# Minibinder Substitutions Against a Major Sperm Protein

The target is major sperm protein from Pristionchus; the sequence used may be one domain of it.

Target sequence: MSTIKRGLKIEPEDIITFSGDLSKEVRVTFSVTNKSDQKLAYKIKCTKNDAFKISNAIDVIPSGQQRQITITYRPIAEEISDRHHIGIYYIPAPEGCTANSVWKEHYGPPCGEYRLRINMDPTQE

Starting minibinder: MSVEEEFRRLLREQLRLIRRWREEGRDEGSAAEEAEEMMRELSGFSIEELRELIRLAEMAIRRTSDKEEKQALEFIRFFTRAILDELLNQ

This is the structural model for those sequences.
Amino acid sequence: MSTIKRGLKIEPEDIITFSGDLSKEVRVTFSVTNKSDQKLAYKIKCTKNDAFKISNAIDVIPSGQQRQITITYRPIAEEISDRHHIGIYYIPAPEGCTANSVWKEHYGPPCGEYRLRINMDPTQE
Amino acid sequence: MSVEEEFRRLLREQLRLIRRWREEGRDEGSAAEEAEEMMRELSGFSIEELRELIRLAEMAIRRTSDKEEKQALEFIRFFTRAILDELLNQ
Repeated sequence: MSTIKRGLKIEPEDIITFSGDLSKEVRVTFSVTNKSDQKLAYKIKCTKNDAFKISNAIDVIPSGQQRQITITYRPIAEEISDRHHIGIYYIPAPEGCTANSVWKEHYGPPCGEYRLRINMDPTQE
Repeated sequence: MSVEEEFRRLLREQLRLIRRWREEGRDEGSAAEEAEEMMRELSGFSIEELRELIRLAEMAIRRTSDKEEKQALEFIRFFTRAILDELLNQ
């Protein structure tokens, strides 16, 4: 069931799956939609950042707008456990602020968090 | 206890979180968990109570000149509105 969690709509919900030949680079895209009535600034991080690279990881997103985020898996010798996730952190963005200024000028918490659990699903041919 | 009393309590607790973050340099995940724990109390509020909380926060935002207080109020307003919208969209 798709729901809006704390003003964001994340698709896919809860889980992002990397499938296919996992001995090679794999790219997966998810979307973030700002369903709130405020501009938001977001920052995206991965708990396994040596294997997963994130495009457009810091930006602002006006009310009603959407961003496409690409996560690139670059294979490493280490097996990727099932305890890793992509964290999406977000705060209201005041008028006149840029993405860089909002996160630099932010007085710490509180912030919202949405998690996408990473699922590795190798498919062999 | 009145909605205004709960609002003042929420504001006080959010300010404490902001100050702890600045002192300890905690990561975003830890901060989000603490803030979200506080928001769980709002799950028990009625639609009318949530609307009142939003109005109180909006009024306080217009009156405050303190940056930390404004940040805490913006957070309270934002998450209260998100919870209300979830309830109204069910």

The structures here are computed models, and whether each change helps, hurts or does nothing is also a computed judgment, not a measurement.

## Q14L + E86Q

The starting design is the first parent. Its Gln14, on helix 1, has no steady contact with the target. Its Glu86, on helix 4, forms a salt bridge with the target's Arg6. Tag the Q14L + E86Q variant with one of: better, worse, tie.

Prediction: tie, so the parent stays. Leu14 still finds no steady contact, and Gln86 only grazes the target's Ser2 and Thr3. Neutral Gln cannot replace the charge pairing with Arg6, but a new salt bridge from binder Lys67 to target Glu105 may compensate.

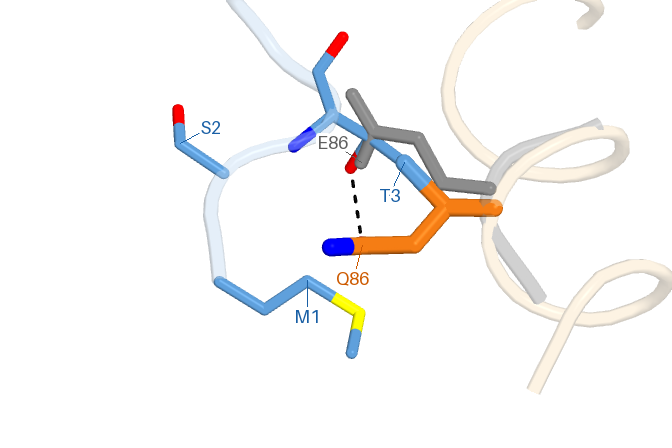
E86Q, with the old side chain in gray, the new one in orange and the target's Met1, Ser2 and Thr3 in blue. Dashes in these pictures mark polar contacts in a single prediction; the text goes by what most predictions agree on, which may be fewer bonds.

## E86D

Here Glu86, the binder residue paired with target Arg6, keeps its negative charge but becomes shorter. I'm curious whether E86D leaves the target bound more firmly than the parent does.

Prediction: no, just as firmly, and the parent is kept. Asp86 loses Arg6 and only grazes Met1, probably because its side chain is shorter. Elsewhere, Ala31 gains packing on Pro110, Glu34 on Pro109, and Lys67 pairs with Glu105. In exchange, Gln71 loses packing on Tyr107 and Phe78 loses Pro92.

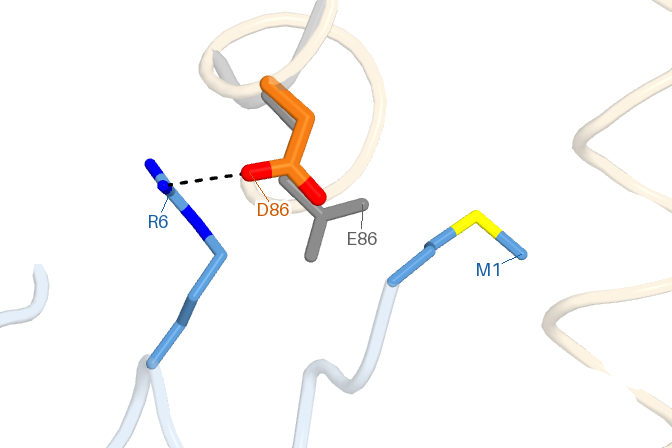
E86D, shown with the target's Met1 and Arg6.

## E68Q + F78I

Both residues sit on helix 4. Glu68 packs on the target's Tyr107, while Phe78 lies against Arg6, Gln38, Leu40, Tyr90 and Pro92. Would the binder bind better or worse after E68Q + F78I?

Prediction: worse, so neither substitution is carried forward. The variant's modelled pose is too uncertain to assign new contacts. Ile is greasy but lacks the flat aromatic ring of Phe, which may matter in this pocket. The pair cannot show how much E68Q contributes.

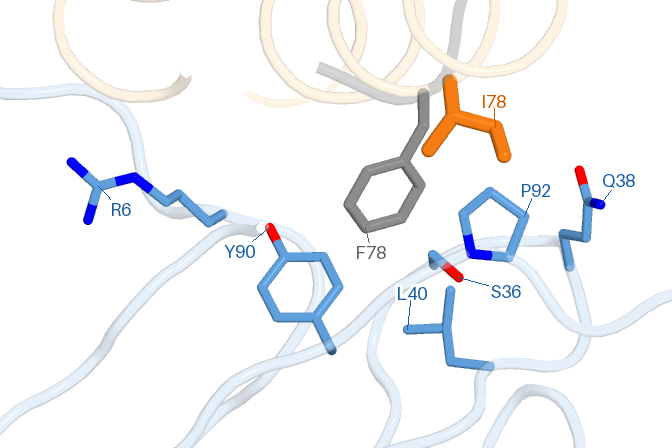
F78I, near the target's Arg6, Ser36, Gln38, Leu40, Tyr90 and Pro92.

## L17Y

Leu17, on helix 1, just grazes the target's Pro109. The substitution brings in a larger aromatic side chain with a polar hydroxyl. Tag the L17Y variant with one of: better, worse, tie.

Prediction: tie, and the parent remains in place. Tyr17 now packs on Pro109, as a larger aromatic side chain plausibly would. But Ile18 loses its packing on Tyr107, Glu28 loses its salt bridge with Lys43, and Ala31 shifts from Pro109 to Pro110. The local gain may simply be offset by these losses.

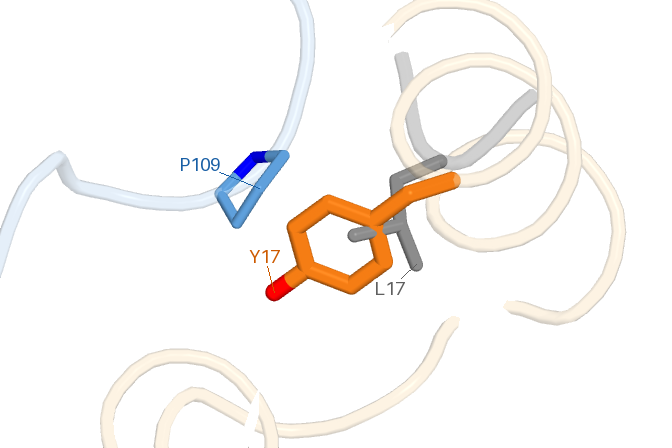
L17Y, beside the target's Pro109.

## A32E + Q71K

Ala32, in a binder loop, packs on the target's Glu113. Gln71, on helix 4, packs on His106 and Tyr107, and its side chain hydrogen-bonds to His106 and to the backbone of Tyr107. I'd appreciate your insight: does A32E + Q71K leave the target bound more firmly than the parent does?

Prediction: no, less firmly, so the parent is unchanged. No reliable new contacts can be read from the model. One possible problem is that Glu32 brings a negative charge towards the target's own Glu113, but the two substitutions were not separated.

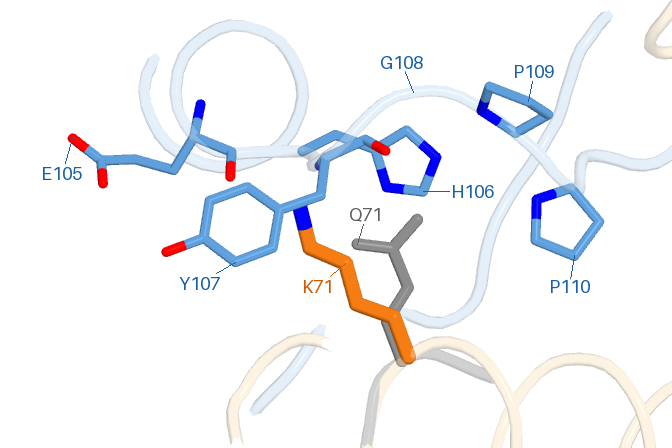
Q71K, laid onto the earlier pose near the target's Glu105, His106, Tyr107, Gly108, Pro109 and Pro110.

## E74Y + D85Q

Glu74, on helix 4, only grazes the target's Pro92. Asp85, further along the same helix, has no steady contact. Would the binder bind better or worse after E74Y + D85Q?

Prediction: much better, and this variant becomes the new parent. Tyr74 packs on Pro92 and Pro94, while Gln85 packs on the target's Asp37. Aromatic rings suit proline surfaces, and removing a negative charge near Asp37 may also help. The gain belongs to the pair, with no way to divide it.

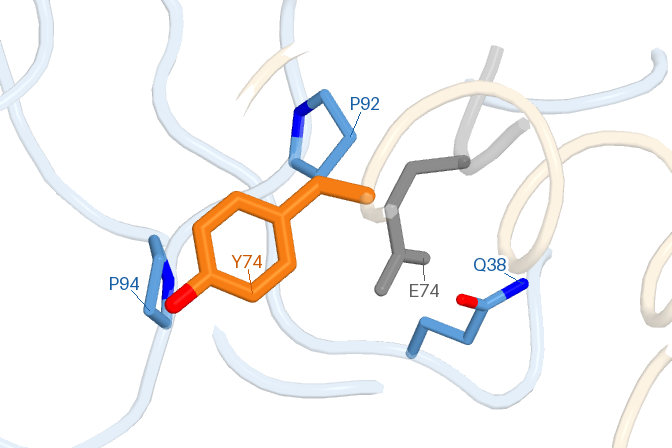
E74Y, facing the target's Gln38, Pro92 and Pro94.

## E28D + F78W

In the new parent, loop residue Glu28 forms a salt bridge with the target's Lys43 and packs on Tyr89 and Pro110. Phe78 packs on Gln38, Leu40, Tyr90, Pro92 and Cys111, and its backbone hydrogen-bonds to Gln38. Tag the E28D + F78W variant with one of: better, worse, tie.

Prediction: tie, so the parent stays. Trp78 keeps those contacts and adds Arg6, Gly7 and Ser36, while Glu86 also packs on Arg6. Asp28 keeps Tyr89 and Pro110 but loses the salt bridge, perhaps because it is shorter. The larger aromatic ring seems to be tolerated.

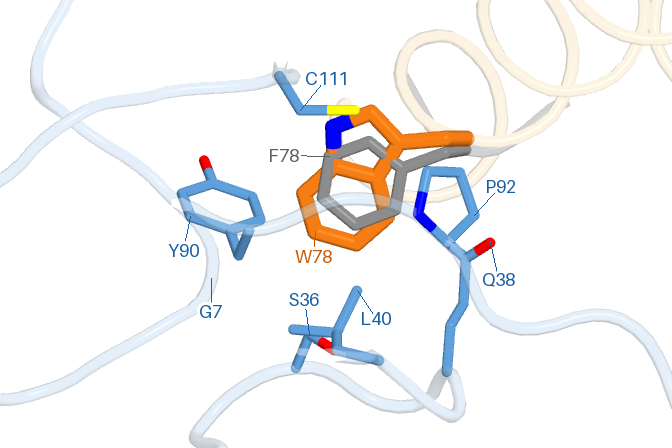
F78W, among the target's Gly7, Ser36, Gln38, Leu40, Tyr90, Pro92 and Cys111.

## Q71M

Gln71 still packs on the target's His106 and Tyr107, with side-chain hydrogen bonds to His106 and the Tyr107 backbone. Met is similar in length but cannot make those bonds in the same way. I'm curious whether Q71M leaves the target bound more firmly than the parent does.

Prediction: no, just as firmly, and Gln71 is retained. Met71 keeps the packing on His106 and Tyr107 but loses the hydrogen bonds. Its greasy contact may make up for the lost polar ones.

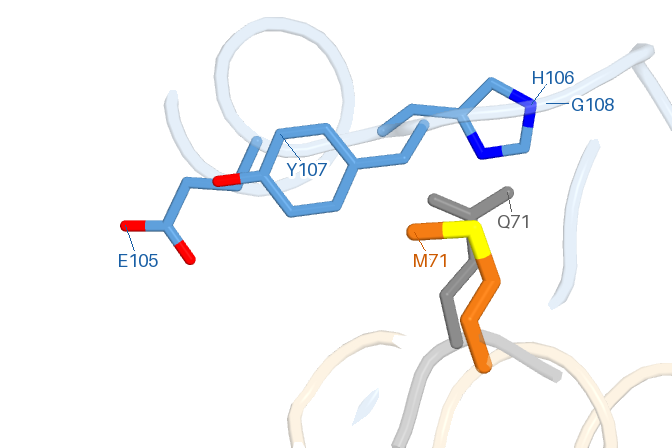
Q71M, near the target's Glu105, His106, Tyr107 and Gly108.

## G29A

Gly29 lies in a binder loop, where it lightly touches the target's Tyr89, Glu113 and Arg115. Ala adds only a methyl group. Would the binder bind better or worse after G29A?

Prediction: neither, it should be similar, so the parent continues. Ala29 makes the same light contacts with the same residues. The added methyl is probably too small to change much here.

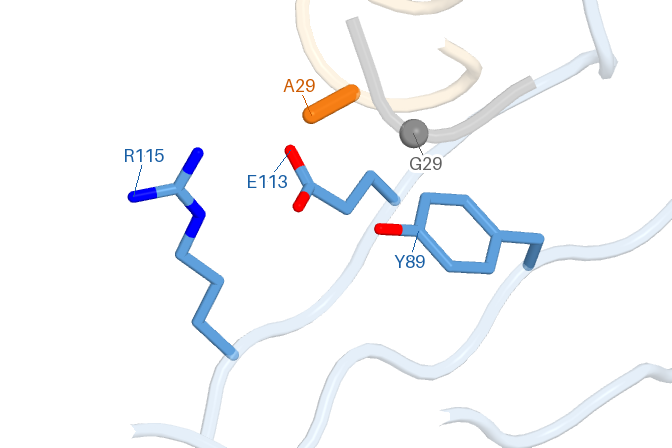
G29A, at the edge of the target's Tyr89, Glu113 and Arg115.

## Y74F + R77E

Tyr74 packs on the target's Pro92 and Pro94. Arg77, also on helix 4, now only grazes Gln38, although in the starting design it paired with Asp37. Tag the Y74F + R77E variant with one of: better, worse, tie.

Prediction: worse, and the parent is kept. Phe74 only grazes Pro94, and Glu77 still merely grazes Gln38. Glu68 gains packing on Tyr107, but the salt bridges from Glu28 to Lys43 and from Arg81 to Asp37 disappear. Placing a negative charge near Asp37 may be unfavorable, though the loss of Tyr74 could contribute too.

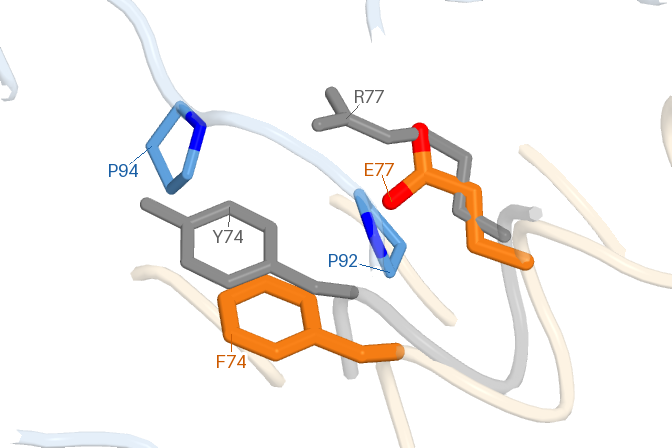
Y74F + R77E, with the target's Pro92 and Pro94.

## L17Y + F78M

Leu17 packs on the target's Pro109 in this parent. Phe78 packs on Gln38, Leu40, Tyr90, Pro92 and Cys111, with its backbone bonded to Gln38. I'd value your view: does L17Y + F78M leave the target bound more firmly than the parent does?

Prediction: no, far less firmly, so both substitutions are dropped. Yet Tyr17 and Met78 keep the listed contacts, and Ala31 even gains Pro110. The contacts therefore do not explain the drop. L17Y alone tied in the earlier parent, which casts suspicion on replacing the aromatic ring with flexible Met, without proving it.

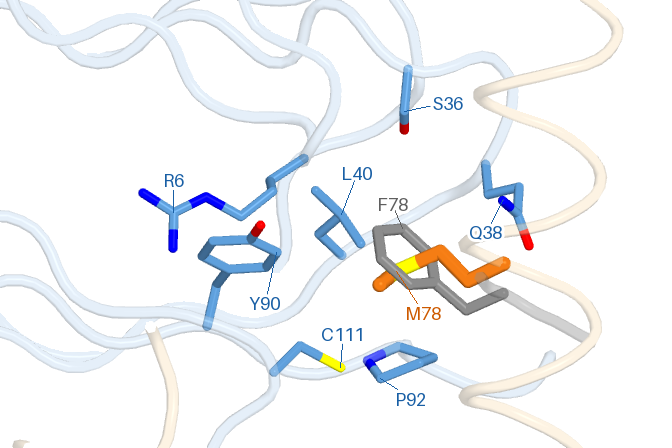
F78M, near the target's Arg6, Ser36, Gln38, Leu40, Tyr90, Pro92 and Cys111.

## E28K + A31K

Glu28 pairs with the target's Lys43 and packs on Tyr89 and Pro110. Nearby in the loop, Ala31 grazes Pro109 and Pro110. Would the binder bind better or worse after E28K + A31K?

Prediction: neither, it should be similar, and the parent stays. Lys28 has no steady contact, as might be expected of a positive charge facing Lys43. Lys31 grazes Pro109 and Glu113, so its opposite charge to Glu113 may offer some compensation.

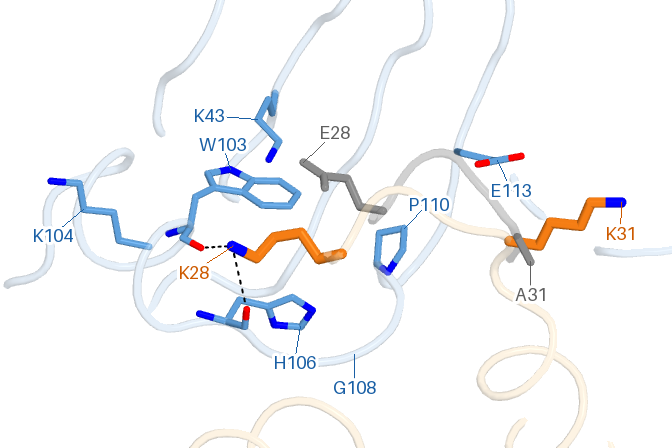
E28K + A31K, near the target's Lys43, Trp103, Lys104, His106, Gly108, Pro110 and Glu113.

## A31I + K67H

Ala31 grazes the target's Pro109 and Pro110. Lys67, on helix 4, packs on Glu105 and forms a salt bridge with it. Tag the A31I + K67H variant with one of: better, worse, tie.

Prediction: tie, so the parent goes forward unchanged. Ile31 packs on Pro109, Pro110 and Gly112, consistent with its larger greasy side chain. His67 still packs on Glu105 and hydrogen-bonds to its backbone, but the salt bridge is gone. Gain and loss may roughly cancel.

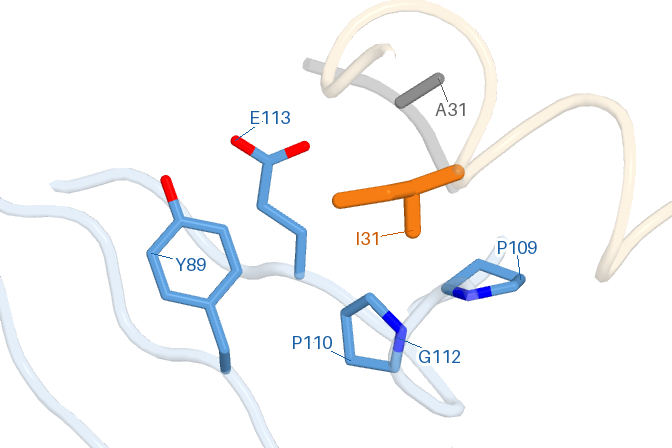
A31I, beside the target's Tyr89, Pro109, Pro110, Gly112 and Glu113.

## F78N + R81L

Phe78 fills the region around the target's Leu40, Tyr90 and Pro92. Arg81, on the same helix, forms a salt bridge with Asp37 and packs on Gln38. I'm curious whether F78N + R81L leaves the target bound more firmly than the parent does.

Prediction: no, far less firmly, and the parent is retained. The pose is too uncertain to describe replacement contacts. Small, polar Asn is a poor match for a greasy pocket, while Leu cannot pair with Asp37. Either change, or both, could be responsible.

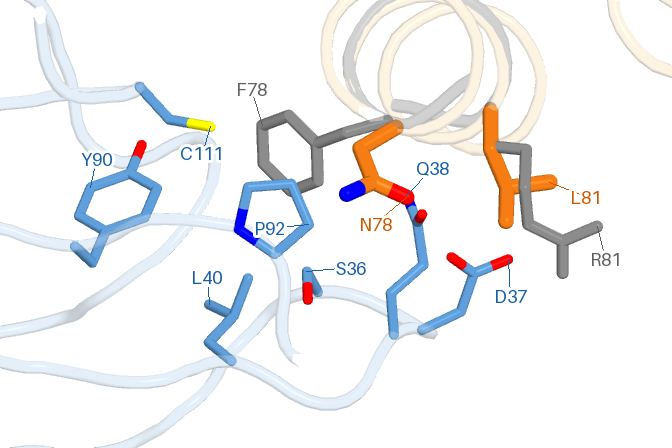
F78N + R81L, laid onto the earlier pose near the target's Ser36, Asp37, Gln38, Leu40, Tyr90, Pro92 and Cys111.

## E28T + F75N

Glu28 pairs with the target's Lys43 and packs on Tyr89 and Pro110. Phe75, on helix 4, packs on Ile91, Pro92, His106, Pro109, Pro110 and Cys111. Would the binder bind better or worse after E28T + F75N?

Prediction: worse, apparently, so neither change is adopted. Thr28 still hydrogen-bonds to Lys43, but Asn75 only grazes Pro92 and Cys111. A small polar side chain probably cannot replace Phe's greasy packing, although the pair leaves some doubt about the cause.

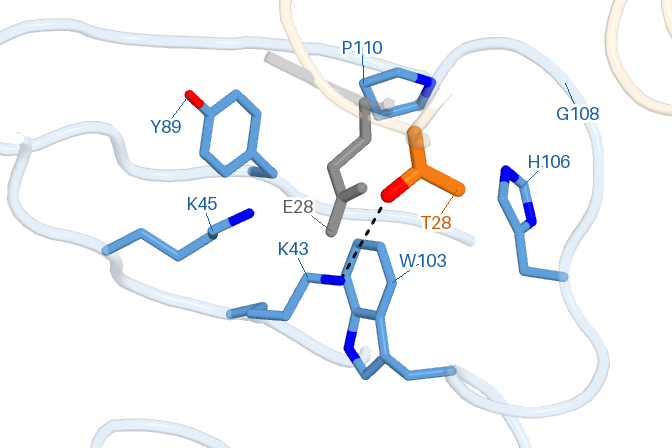
E28T, near the target's Lys43, Lys45, Tyr89, Trp103, His106, Gly108 and Pro110.

## L17E + F78G

Leu17 packs on the target's Pro109, and Phe78 packs around Leu40, Tyr90 and Pro92. One substitution introduces a charge; the other removes a side chain altogether. Tag the L17E + F78G variant with one of: better, worse, tie.

Prediction: worse, by a large margin, and the parent stays. The model gives no dependable new contacts. Gly78 has no side chain to fill the space left by Phe, a likely contributor, but L17E may add to the damage.

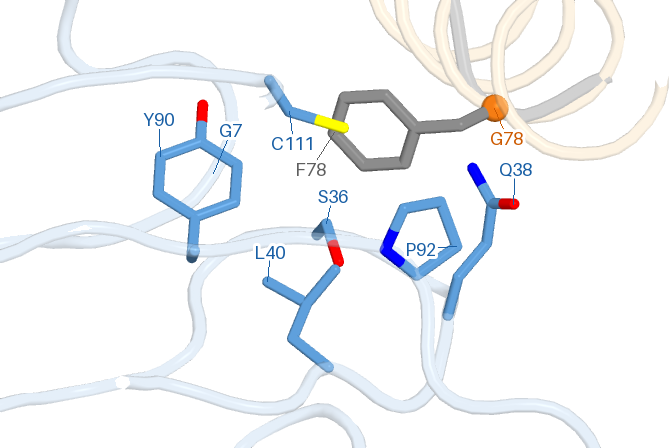
F78G, laid onto the earlier pose near the target's Gly7, Ser36, Gln38, Leu40, Tyr90, Pro92 and Cys111.

## M39E

Met39, on helix 2, packs on the target's Arg6. Glu offers a negative charge instead of a greasy side chain. I'd appreciate your insight: does M39E leave the target bound more firmly than the parent does?

Prediction: no, just as firmly, so Met39 remains. Glu39 packs on Ile4 rather than Arg6, while Ala31 gains Pro110 and Glu34 gains Pro109. Despite the opposite charges, no salt bridge with Arg6 appears. The new packing may balance the lost contact.

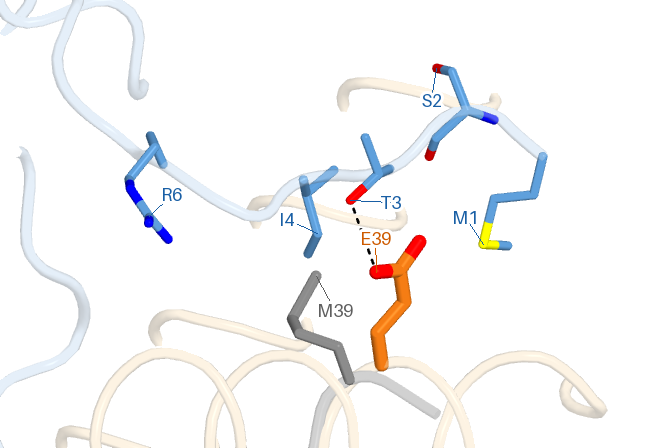
M39E, near the target's Met1, Ser2, Thr3, Ile4 and Arg6.

## A35R

Ala35, on helix 2, only grazes the target's Pro110 and Cys111. Arg is much longer and positively charged. Would the binder bind better or worse after A35R?

Prediction: much better, and A35R joins the parent. Arg35 packs on Pro109, probably because it reaches where short Ala cannot. Elsewhere, Trp21 packs on Tyr107, Glu28 packs on Trp103, and the backbones of Arg26 and target Gly108 hydrogen-bond. Leu17 and Phe75 lose Pro109. As the only substitution, A35R accounts for the predicted gain.

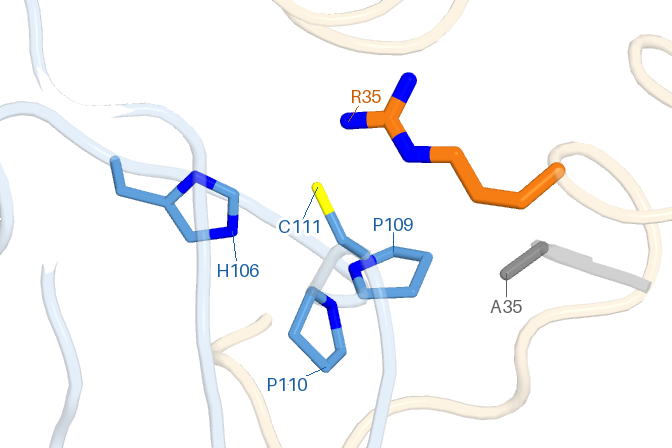
A35R, near the target's His106, Pro109, Pro110 and Cys111.

## The overall best design

The best design combines E74Y, D85Q and A35R, and is predicted to bind far better than the starting design.

Final sequence: MSVEEEFRRLLREQLRLIRRWREEGRDEGSAAEEREEMMRELSGFSIEELRELIRLAEMAIRRTSDKEEKQALYFIRFFTRAILQELLNQ

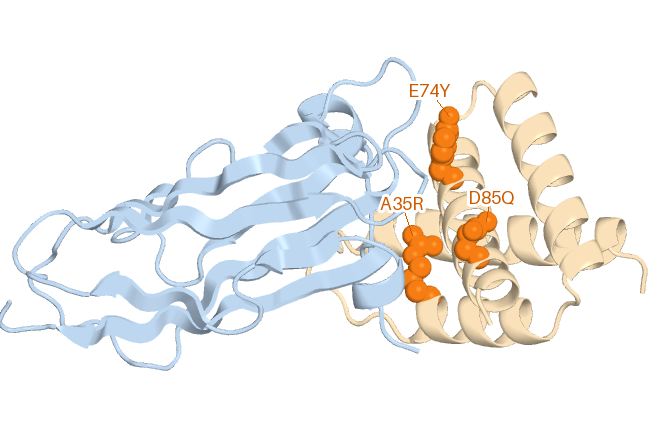
The whole final complex, with the target in pale blue, the binder in pale orange and the changed side chains as orange spheres.

## What this target wants from a binder

The predictions favor a large aromatic side chain at position 78, set against the target's Leu40, Tyr90, Pro92 and Cys111. Phe works and Trp is tolerated, whereas every variant with Ile, Met, Asn or Gly there fares worse. Those losses all came in pairs, but the pattern is consistent. Phe also looks valuable at 75, against Ile91, Pro92 and Pro110, and small polar Asn is best avoided.

At 74, Tyr suits the prolines at 92 and 94, though its benefit was never separated from D85Q. At 35, the evidence is cleaner: long Arg is favored over Ala beside Pro109.

Charge matters around the target's Asp37. Arg81 pairs with it, so keeping a positive charge there is sensible, and extra acids nearby are a risk. Both points rest on paired substitutions. A negative charge at 32, close to Glu113, also deserves caution.

Other positions look more forgiving. Residue 86 can lose its salt bridge with Arg6, and 71 can trade hydrogen bonds for Met's packing, without a predicted penalty. Position 28 tolerates Asp or even Lys in the pairs tried. The predictions thus favor protecting the aromatic core on helix 4 first, then extending contact across the target's proline-rich surface.